Researcher: The target is a Roadblock/LAMTOR2 domain-containing protein from Neptunomonas, possibly just one domain of it. The site is a mostly helical surface involving both ends of the chain.

The target sequence is MSQILTKLDKLSGSECSVLFSGTKPIASSFPKDKLLYLKLGHQAFTLIFKQATKTNPDYDEAHIQIGHYRLMCYRVNDTSLFIALLPERSEIHKAQRVLRESRPLFIKMIAKLTQASDKLKPAN

The starting binder, a nanobody, is QVQLQESGGGLVQAGGSLRLSCAASGSISSSYIETWYRQAPGKQREWVATMSYYGLVLYASSVEGRFTLSRDNAKNTVYLQMNSLKPEDTAVYYCNLETGGRDYWGQGTQVTVSS

The predicted pose of the binder on its target:
């Protein structure tokens, strides 16, 4: 699964990225020395989307700057976030296009990685 | 408005191969993602494989290593190459295209794998 994120990072120009299901990072290309950005980003974006979706439930993209990096976050569904870490001089429009158009793939990744394969665990 | 046509299904012996096609016609004005599902009689529809707009492919664990998804952009056609077929692969295979917040489905093609 991290190989898919590594390939996506090359397409978007991000340095690393992470997919959250709830509070759990279910796939990540973040190295150990970038985990502070991941933690701070997740906290910030959780709060941002909590407030923004009160006024418009369709808000699904947010950006923050931490140091010399831009973090871009996409709300995949009500409980899932995708976060990418980009150097501050990155091609922002390219990253936005690639990541926005990848949201349906993130949904399939969540289903595969959370053991939410309904055919393997029938509800009743 | 998009229309999908699956083809390439049939009867094959276990260990054999088939190539399914999903041809898209009509106007696709935004990015899209293509997915194969399958449904055996009396079972829920099962996800098989997905190709993103940028060509990234994700497979279900039950088919990974045996099935390969590819695209011919000139023909607006996606192919599912199915190798080392097993009786449990017997199902109706459906092509799905997701674009502009809408889902489009083909009518399905039957794949039957005899032991």
């Amino acid at each position: 699964m991290s190989q898919i994120l590594t390939k996506l990072d090359k397409l978007s120009g991000s340095e690393c990225s992470v997919l959250f299901s709830g509070t759990k990072p279910i796939a990540s290309s973040f190295p150990k020395d970038k985990l502070l950005y991941l933690k701070l980003g997740h906290q910030a974006f959780t709060l941002i989307f909590k407030q923004a979706t009160k006024t418009n439930p369709d808000y699904d993209e947010a950006h923050i700057q931490i140091g010399h990096y831009r973090l871009m976050c996409y709300r995949v569904n009500d409980t899932s976030l995708f976060i990418a870490l980009l150097p501050e001089r990155s091609e922002i429009h390219k990253a936005q296009r690639v990541l926005r158009e990848s949201r349906p793939l993130f949904i399939k990744m969540i289903a595969k990685l959370t053991q939410a394969s309904d055919k393997l665990k029938p509800a009743n | 408005q998009v229309q999908l046509q699956e083809s390439g299904g049939g009867l094959v012996q276990a260990g054999g191969s088939l190539r399914l096609s999903c041809a898209a016609s009509g106007s696709i004005s935004s990015s899209y993602i293509e997915t194969w599902y399958r449904q055996a009689p009396g079972k829920q529809r099962e996800w098989v494989a997905t190709m993103s707009y940028y060509g990234l492919v994700l497979y279900a664990s039950s088919v990974e290593g045996r099935f390969t998804l590819s695209r011919d952009n000139a023909k607006n056609t996606v192919y599912l190459q199915m190798n080392s077929l097993k009786p449990e692969d017997t199902a109706v295979y459906y092509c799905n295209l997701e674009t502009g917040g809408r889902d489009y489905w083909g009518q399905g093609t039957q794949v039957t794998v005899s032991s």

Modeller: All structures and binding outcomes here are computed, not measured. Numbering runs sequentially along each chain, without an antibody scheme. Every candidate edits the current lead, initially this nanobody.

Researcher: The binder's CDR3 Glu98 only grazes target Pro104. Assess whether Glu98Trp damages binding.

Modeller: It does; predicted binding suffers badly, and no reliable pose emerges. The indole may be too bulky, and the lost negative charge may matter near target lysines.

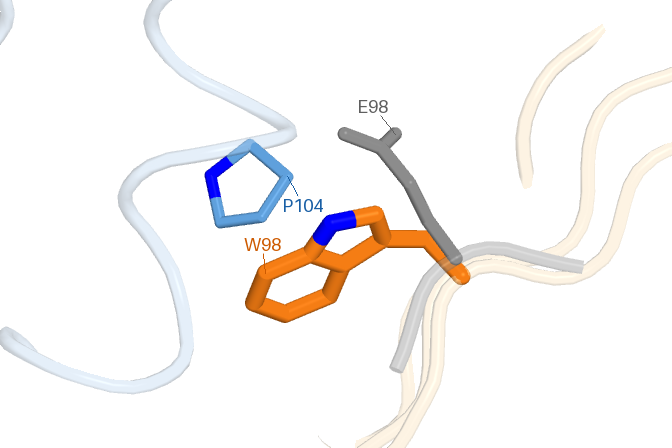
Glu98Trp overlaid on the earlier pose near Pro104, with the old side chain gray, the new one orange and target residues blue. The close-ups each come from a single predicted structure, whose polar contacts are dashed; only those that persist from model to model count as bonds in the text.

Researcher: In CDR2, Thr50 touches target Lys108; Tyr54 meets Val98 and hydrogen-bonds to Glu101; Leu56 covers Lys7, Leu8, Leu11 and Leu105; and Leu58 contacts Met1, Lys108, Met109 and Lys112. Does Thr50Phe + Tyr54Ser + Leu56Gly + Leu58Gly hurt binding?

Modeller: Yes, it is predicted to hurt greatly, leaving the pose uncertain. Stripping three large side chains probably uncovers the target's hydrophobic patch, though no single edit can be blamed.

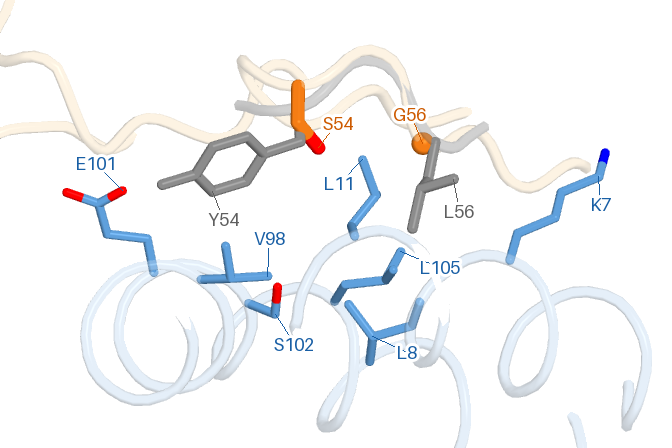
Tyr54Ser and Leu56Gly overlaid on the earlier pose near target Leu8, Leu11, Val98 and Glu101.

Researcher: CDR1's Ser31 touches and hydrogen-bonds to target Glu101. If built, would Ser31Thr beat the current lead?

Modeller: Probably not; they'd be even in the predictions, so serine stays. Threonine still touches Glu101 without the hydrogen bond, suggesting that bond is dispensable.

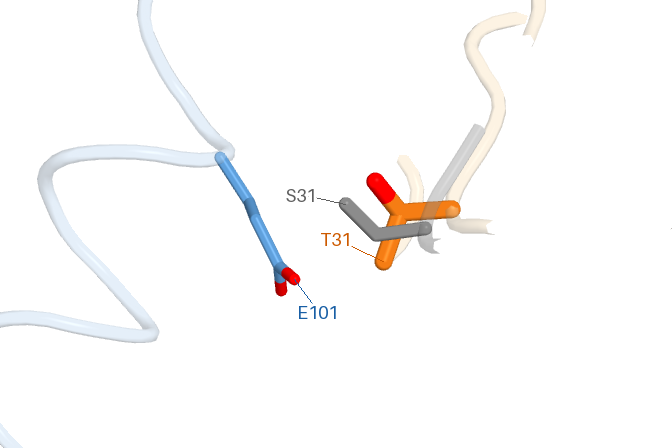
Ser31Thr beside target Glu101.

Researcher: Thr50 rests against target Lys108. I'm curious whether Thr50Ile alone holds the target more firmly.

Modeller: No, less firmly in the model, with no dependable pose. Trading a hydroxyl for extra hydrocarbon may suit the neighbouring lysine poorly.

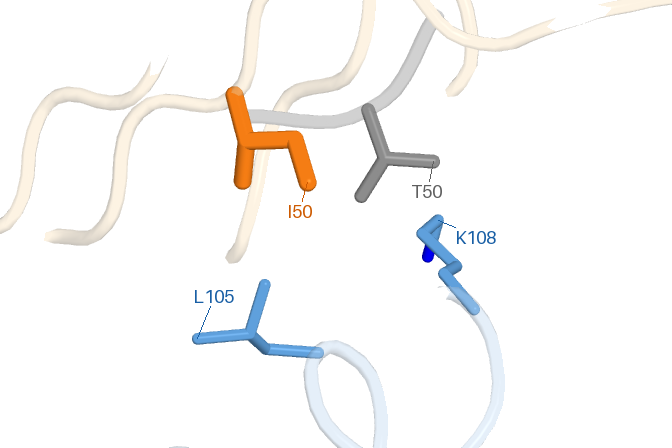
Thr50Ile near target Leu105 and Lys108.

Researcher: Leu58 lies against target Met1, Met109 and two lysines. Predict which way Leu58Gln shifts affinity.

Modeller: Downward; predicted affinity drops, and the binder's placement is unclear. A polar amide is probably a poor partner for methionines and the hydrocarbon stems of lysines.

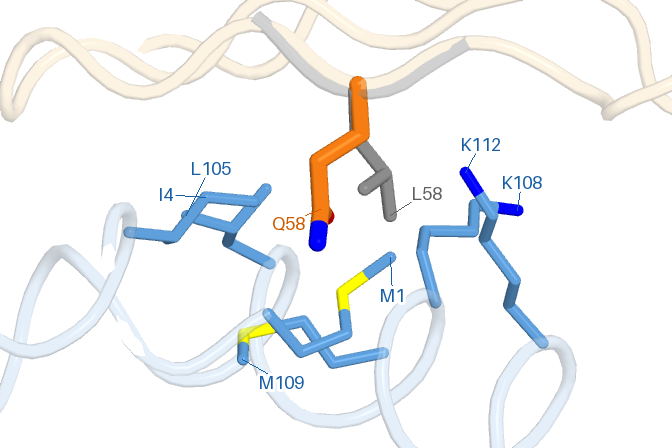
Leu58Gln overlaid on the earlier pose near target Met1, Lys108, Met109 and Lys112.

Researcher: Ser52 touches target Leu105, Thr50 meets Lys108, Tyr54 reaches Val98 and Glu101, and Leu56 covers the leucine patch. Does Thr50Gly + Ser52Gly + Tyr54Leu + Leu56Phe weaken binding?

Modeller: Yes, the model expects so, and settles on no pose. Glycines may loosen CDR2, and leucine cannot make tyrosine's hydrogen bond, but these effects are inseparable here.

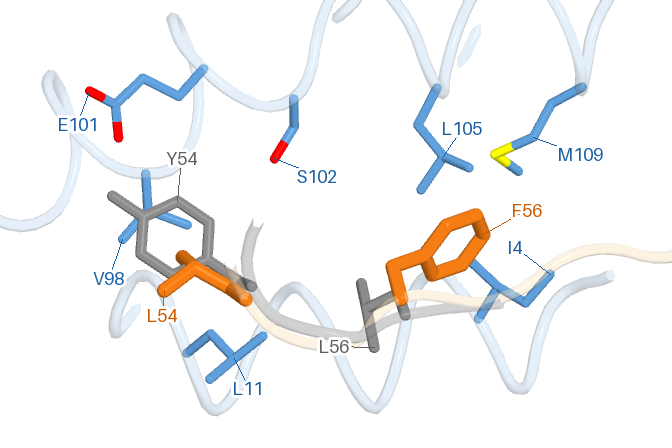
Leu56Phe and Tyr54Leu overlaid on the earlier pose near target Leu11, Val98, Glu101 and Leu105.

Researcher: Assess whether Ser52Trp, at that contact with target Leu105, damages binding.

Modeller: It does; computed binding falls sharply, without a trustworthy pose. There is probably too little room against the helix for an indole.

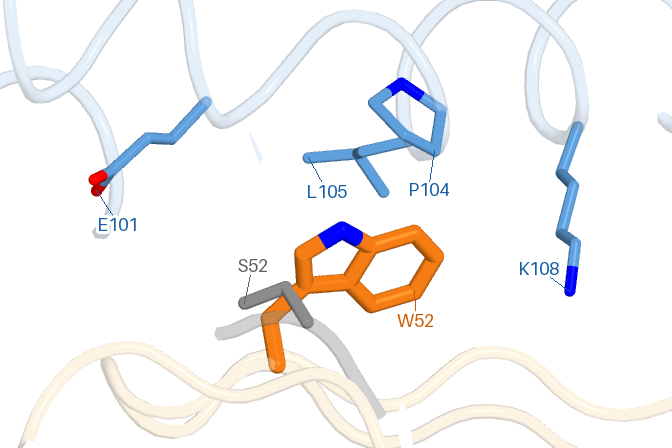
Ser52Trp near target Glu101, Pro104, Leu105 and Lys108.

Researcher: CDR1's Ile33 touches target Pro104, and Ser52 touches Leu105. Does Ile33Leu + Ser52Asn hurt binding?

Modeller: No, it is predicted to help, and this becomes the current lead. Leu33 reaches target Leu105 and Lys108 as well as Pro104, while Asn52 keeps the Leu105 contact. Leucine's shape may fit the helix better, though neither edit is tested alone.

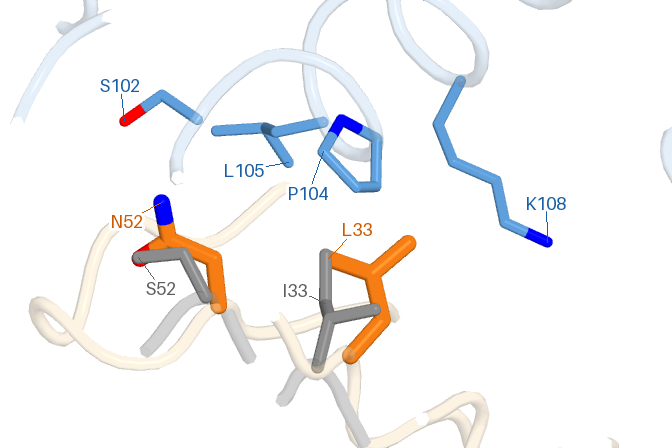
Ile33Leu and Ser52Asn near target Ser102, Pro104, Leu105 and Lys108.

Researcher: Tyr54 now contacts target Leu11, Val98 and Glu101, keeping its hydrogen bond. Would Tyr54Asn beat the current lead?

Modeller: Probably not; it is expected to fall far short, with the pose unresolved. Asparagine can hydrogen-bond, but likely lacks the reach and ring surface to span hydrophobic and acidic partners.

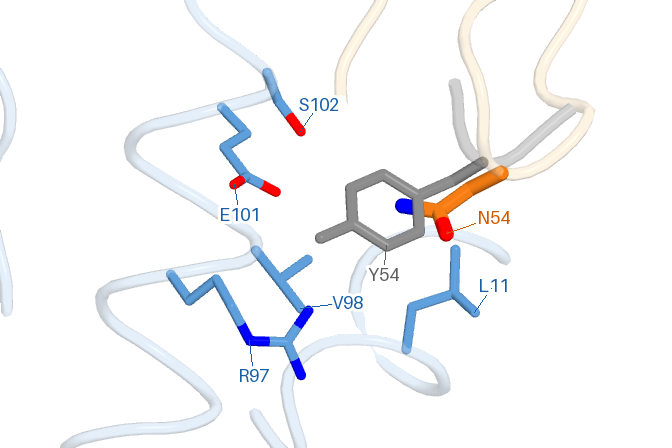
Tyr54Asn near target Leu11, Val98 and Glu101.

Researcher: CDR1's Thr35 skims target Lys108, Asn52 touches Leu105, Leu56 covers the leucine patch, and Leu58 contacts Met1, Ile4, Leu105, Lys108 and Met109. Does Thr35Lys + Asn52Ile + Leu56Met + Leu58Tyr bind more firmly?

Modeller: No, far less firmly by prediction, and no convincing pose appears. Lys35 could repel target Lys108 and Tyr58 could crowd the patch, but any of these edits may contribute.

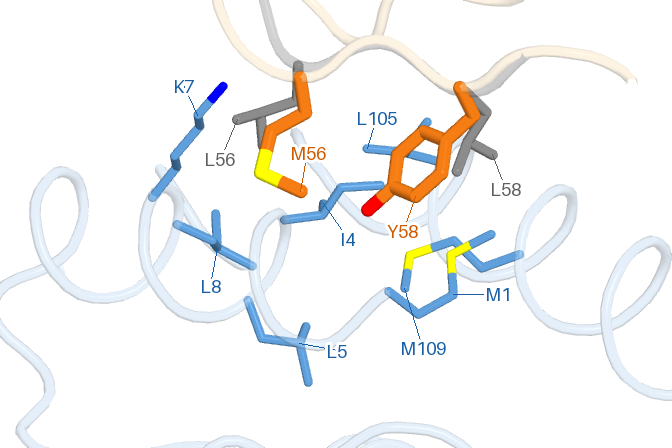
Leu58Tyr and Leu56Met overlaid on the earlier pose near target Met1, Ile4, Leu8 and Met109.

Researcher: In the current lead, Thr50 only brushes target Leu105 and Lys108. Which way does Thr50Gln shift affinity?

Modeller: Downward, the model says. Gln50 and the binder's Trp47 now press on target Lys108, but Leu33 loses it. The binder's Gln44 takes over target Leu120 from Trp47, which gains a hydrogen bond to Asp118. Together with the isoleucine result, this suggests that extra bulk here disturbs the fit.

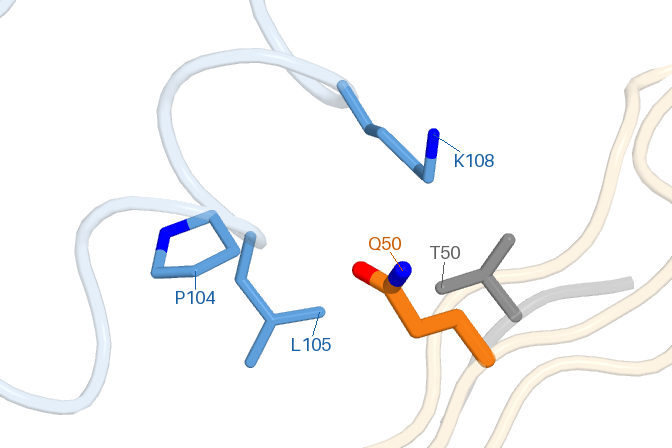
Thr50Gln near target Pro104, Leu105 and Lys108.

Researcher: CDR2's Tyr53 has no lasting contact with the target. Does Tyr53Arg weaken binding?

Modeller: No, it strengthens predicted binding and joins the current lead. Arg53 lies against target Glu101 and forms a salt bridge, so the gain likely comes from pairing an unused position with a nearby opposite charge.

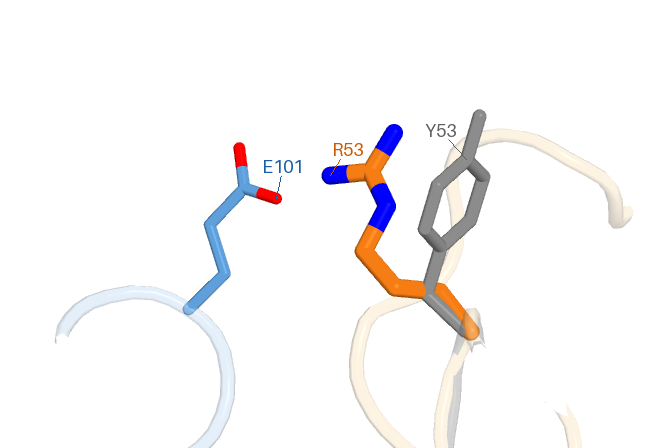
Tyr53Arg beside target Glu101.

Researcher: Asn52 still touches target Leu105. Assess whether Asn52Thr damages binding.

Modeller: It does; modelled binding suffers greatly. Thr52 keeps that contact, and the binder's Trp47 and Leu58 gain target Lys108 and Leu105, respectively. However, Leu33 loses both, and Trp47 loses Lys112. Branching close to the backbone, absent in serine and asparagine, may shift the packing.

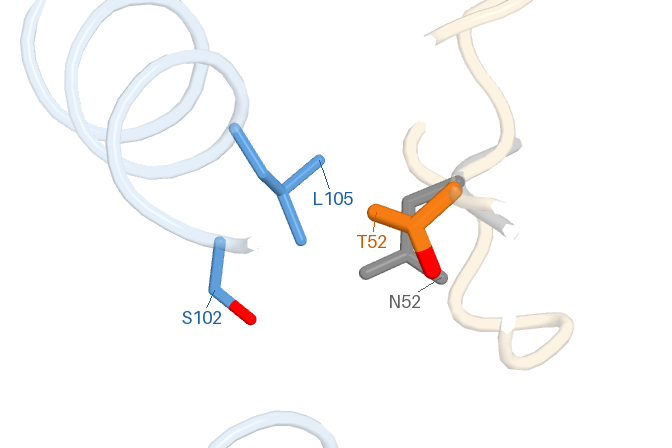
Asn52Thr near target Ser102 and Leu105.

Researcher: Thr35 and Thr50 lightly touch target Lys108, Arg53 pairs with Glu101, and Leu56 covers Lys7, Leu8, Leu11 and Leu105. Does Thr35Asn + Thr50Ile + Arg53Lys + Leu56Val hurt binding?

Modeller: Yes, severely in the prediction. Lys53 keeps the salt bridge and Ile50 meets target Lys108, but Asn35 makes no stable contact and Val56 reaches only Leu8 and Leu105. The binder's Leu33 and Trp47 also lose contacts. Thinner hydrophobic coverage is a plausible cause, and Thr50Ile was already unfavorable alone.

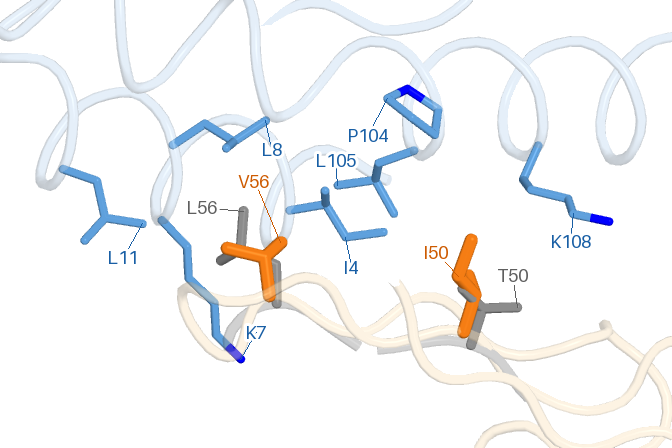
Leu56Val and Thr50Ile near target Leu8, Leu11, Leu105 and Lys108.

Researcher: Ser31 now has no consistent target contact. Would Ser31Thr beat the current lead in this setting?

Modeller: Probably not; they'd be even by prediction, so the lead stands. Thr31 touches target Pro104, apparently too little to matter.

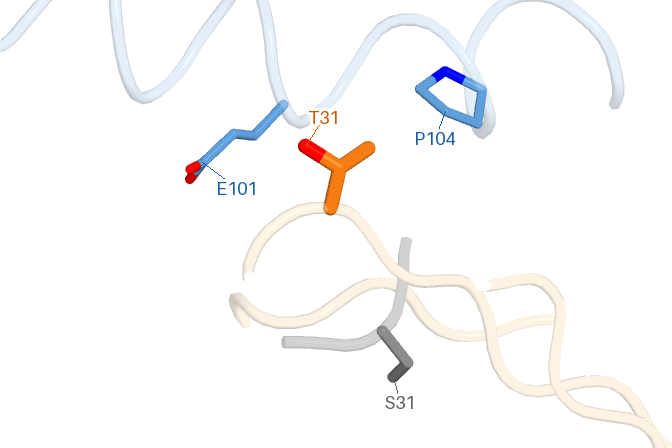
Ser31Thr near target Glu101 and Pro104, with the old binder overlaid on the new pose.

Researcher: Ser31 and CDR3's Thr99 and Asp103 make no stable target contacts, while CDR2's Val57 grazes target Ile4. Does Ser31Thr + Val57Ala + Thr99Gln + Asp103Asn hold the target more firmly?

Modeller: Yes, more firmly in the model, and these edits are kept. Thr31 meets target Glu101, Asn103 meets Ala123, Ala57 still grazes Ile4, and Gln99 stays free. The binder's Ser30 gains target Glu101, Leu58 trades Lys112 for Leu105, and Tyr37 loses its hydrogen bond to Lys108. These mixed changes don't clearly explain the gain, and Ser31Thr alone was neutral.

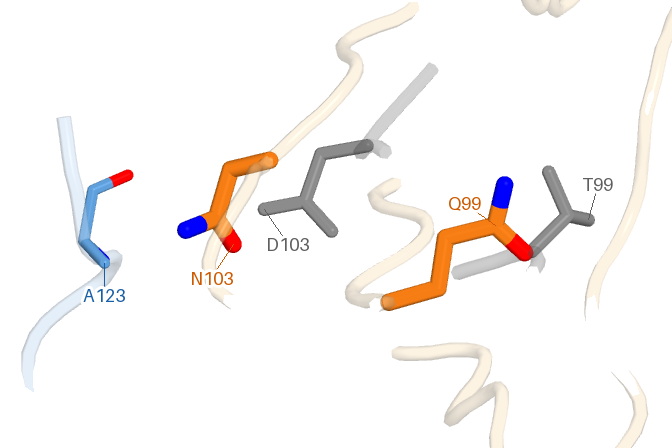
Asp103Asn and Thr99Gln, shown with target Ala123.

Researcher: Which design is best overall?

Modeller: That last candidate, carrying Ser31Thr + Ile33Leu + Ser52Asn + Tyr53Arg + Val57Ala + Thr99Gln + Asp103Asn. It has a confidently modelled interface and is predicted to bind far better than the start.

Its sequence is QVQLQESGGGLVQAGGSLRLSCAASGSISSTYLETWYRQAPGKQREWVATMNRYGLALYASSVEGRFTLSRDNAKNTVYLQMNSLKPEDTAVYYCNLEQGGRNYWGQGTQVTVSS

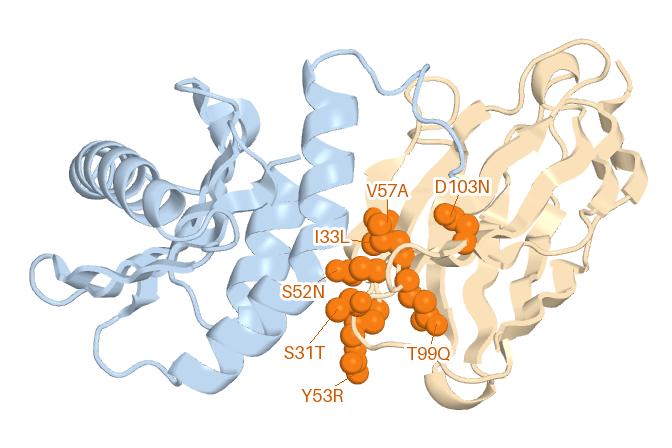
The final complex, with the target pale blue, the binder pale orange and side chains that differ from the start as orange spheres.

Researcher: What does this target want from a binder?

Modeller: The predictions favor hydrophobic coverage edged with complementary charges. Binder leucines at 56 and 58 cover the patch around target Ile4, Leu8, Leu11, Leu105 and Met109, with Leu33 against Pro104, Leu105 and Lys108. Tyr54 supplies both a ring for packing and a hydrogen bond to target Glu101, which also pairs with Arg53.

In the final model, the binder's Asn52 hydrogen-bonds to target Ser102, while its Glu98 and Glu64 form salt bridges with target Lys108 and Lys112. Framework residues Tyr37, Arg45, Trp47 and Trp105 support the target's tail.

On the binder, the predictions favor keeping threonine at 50 and a compact polar residue such as asparagine at 52. They argue against tryptophan at 52 or 98, threonine at 52, glutamine at 58, losing the ring at 54 and, less certainly, shortening Leu56.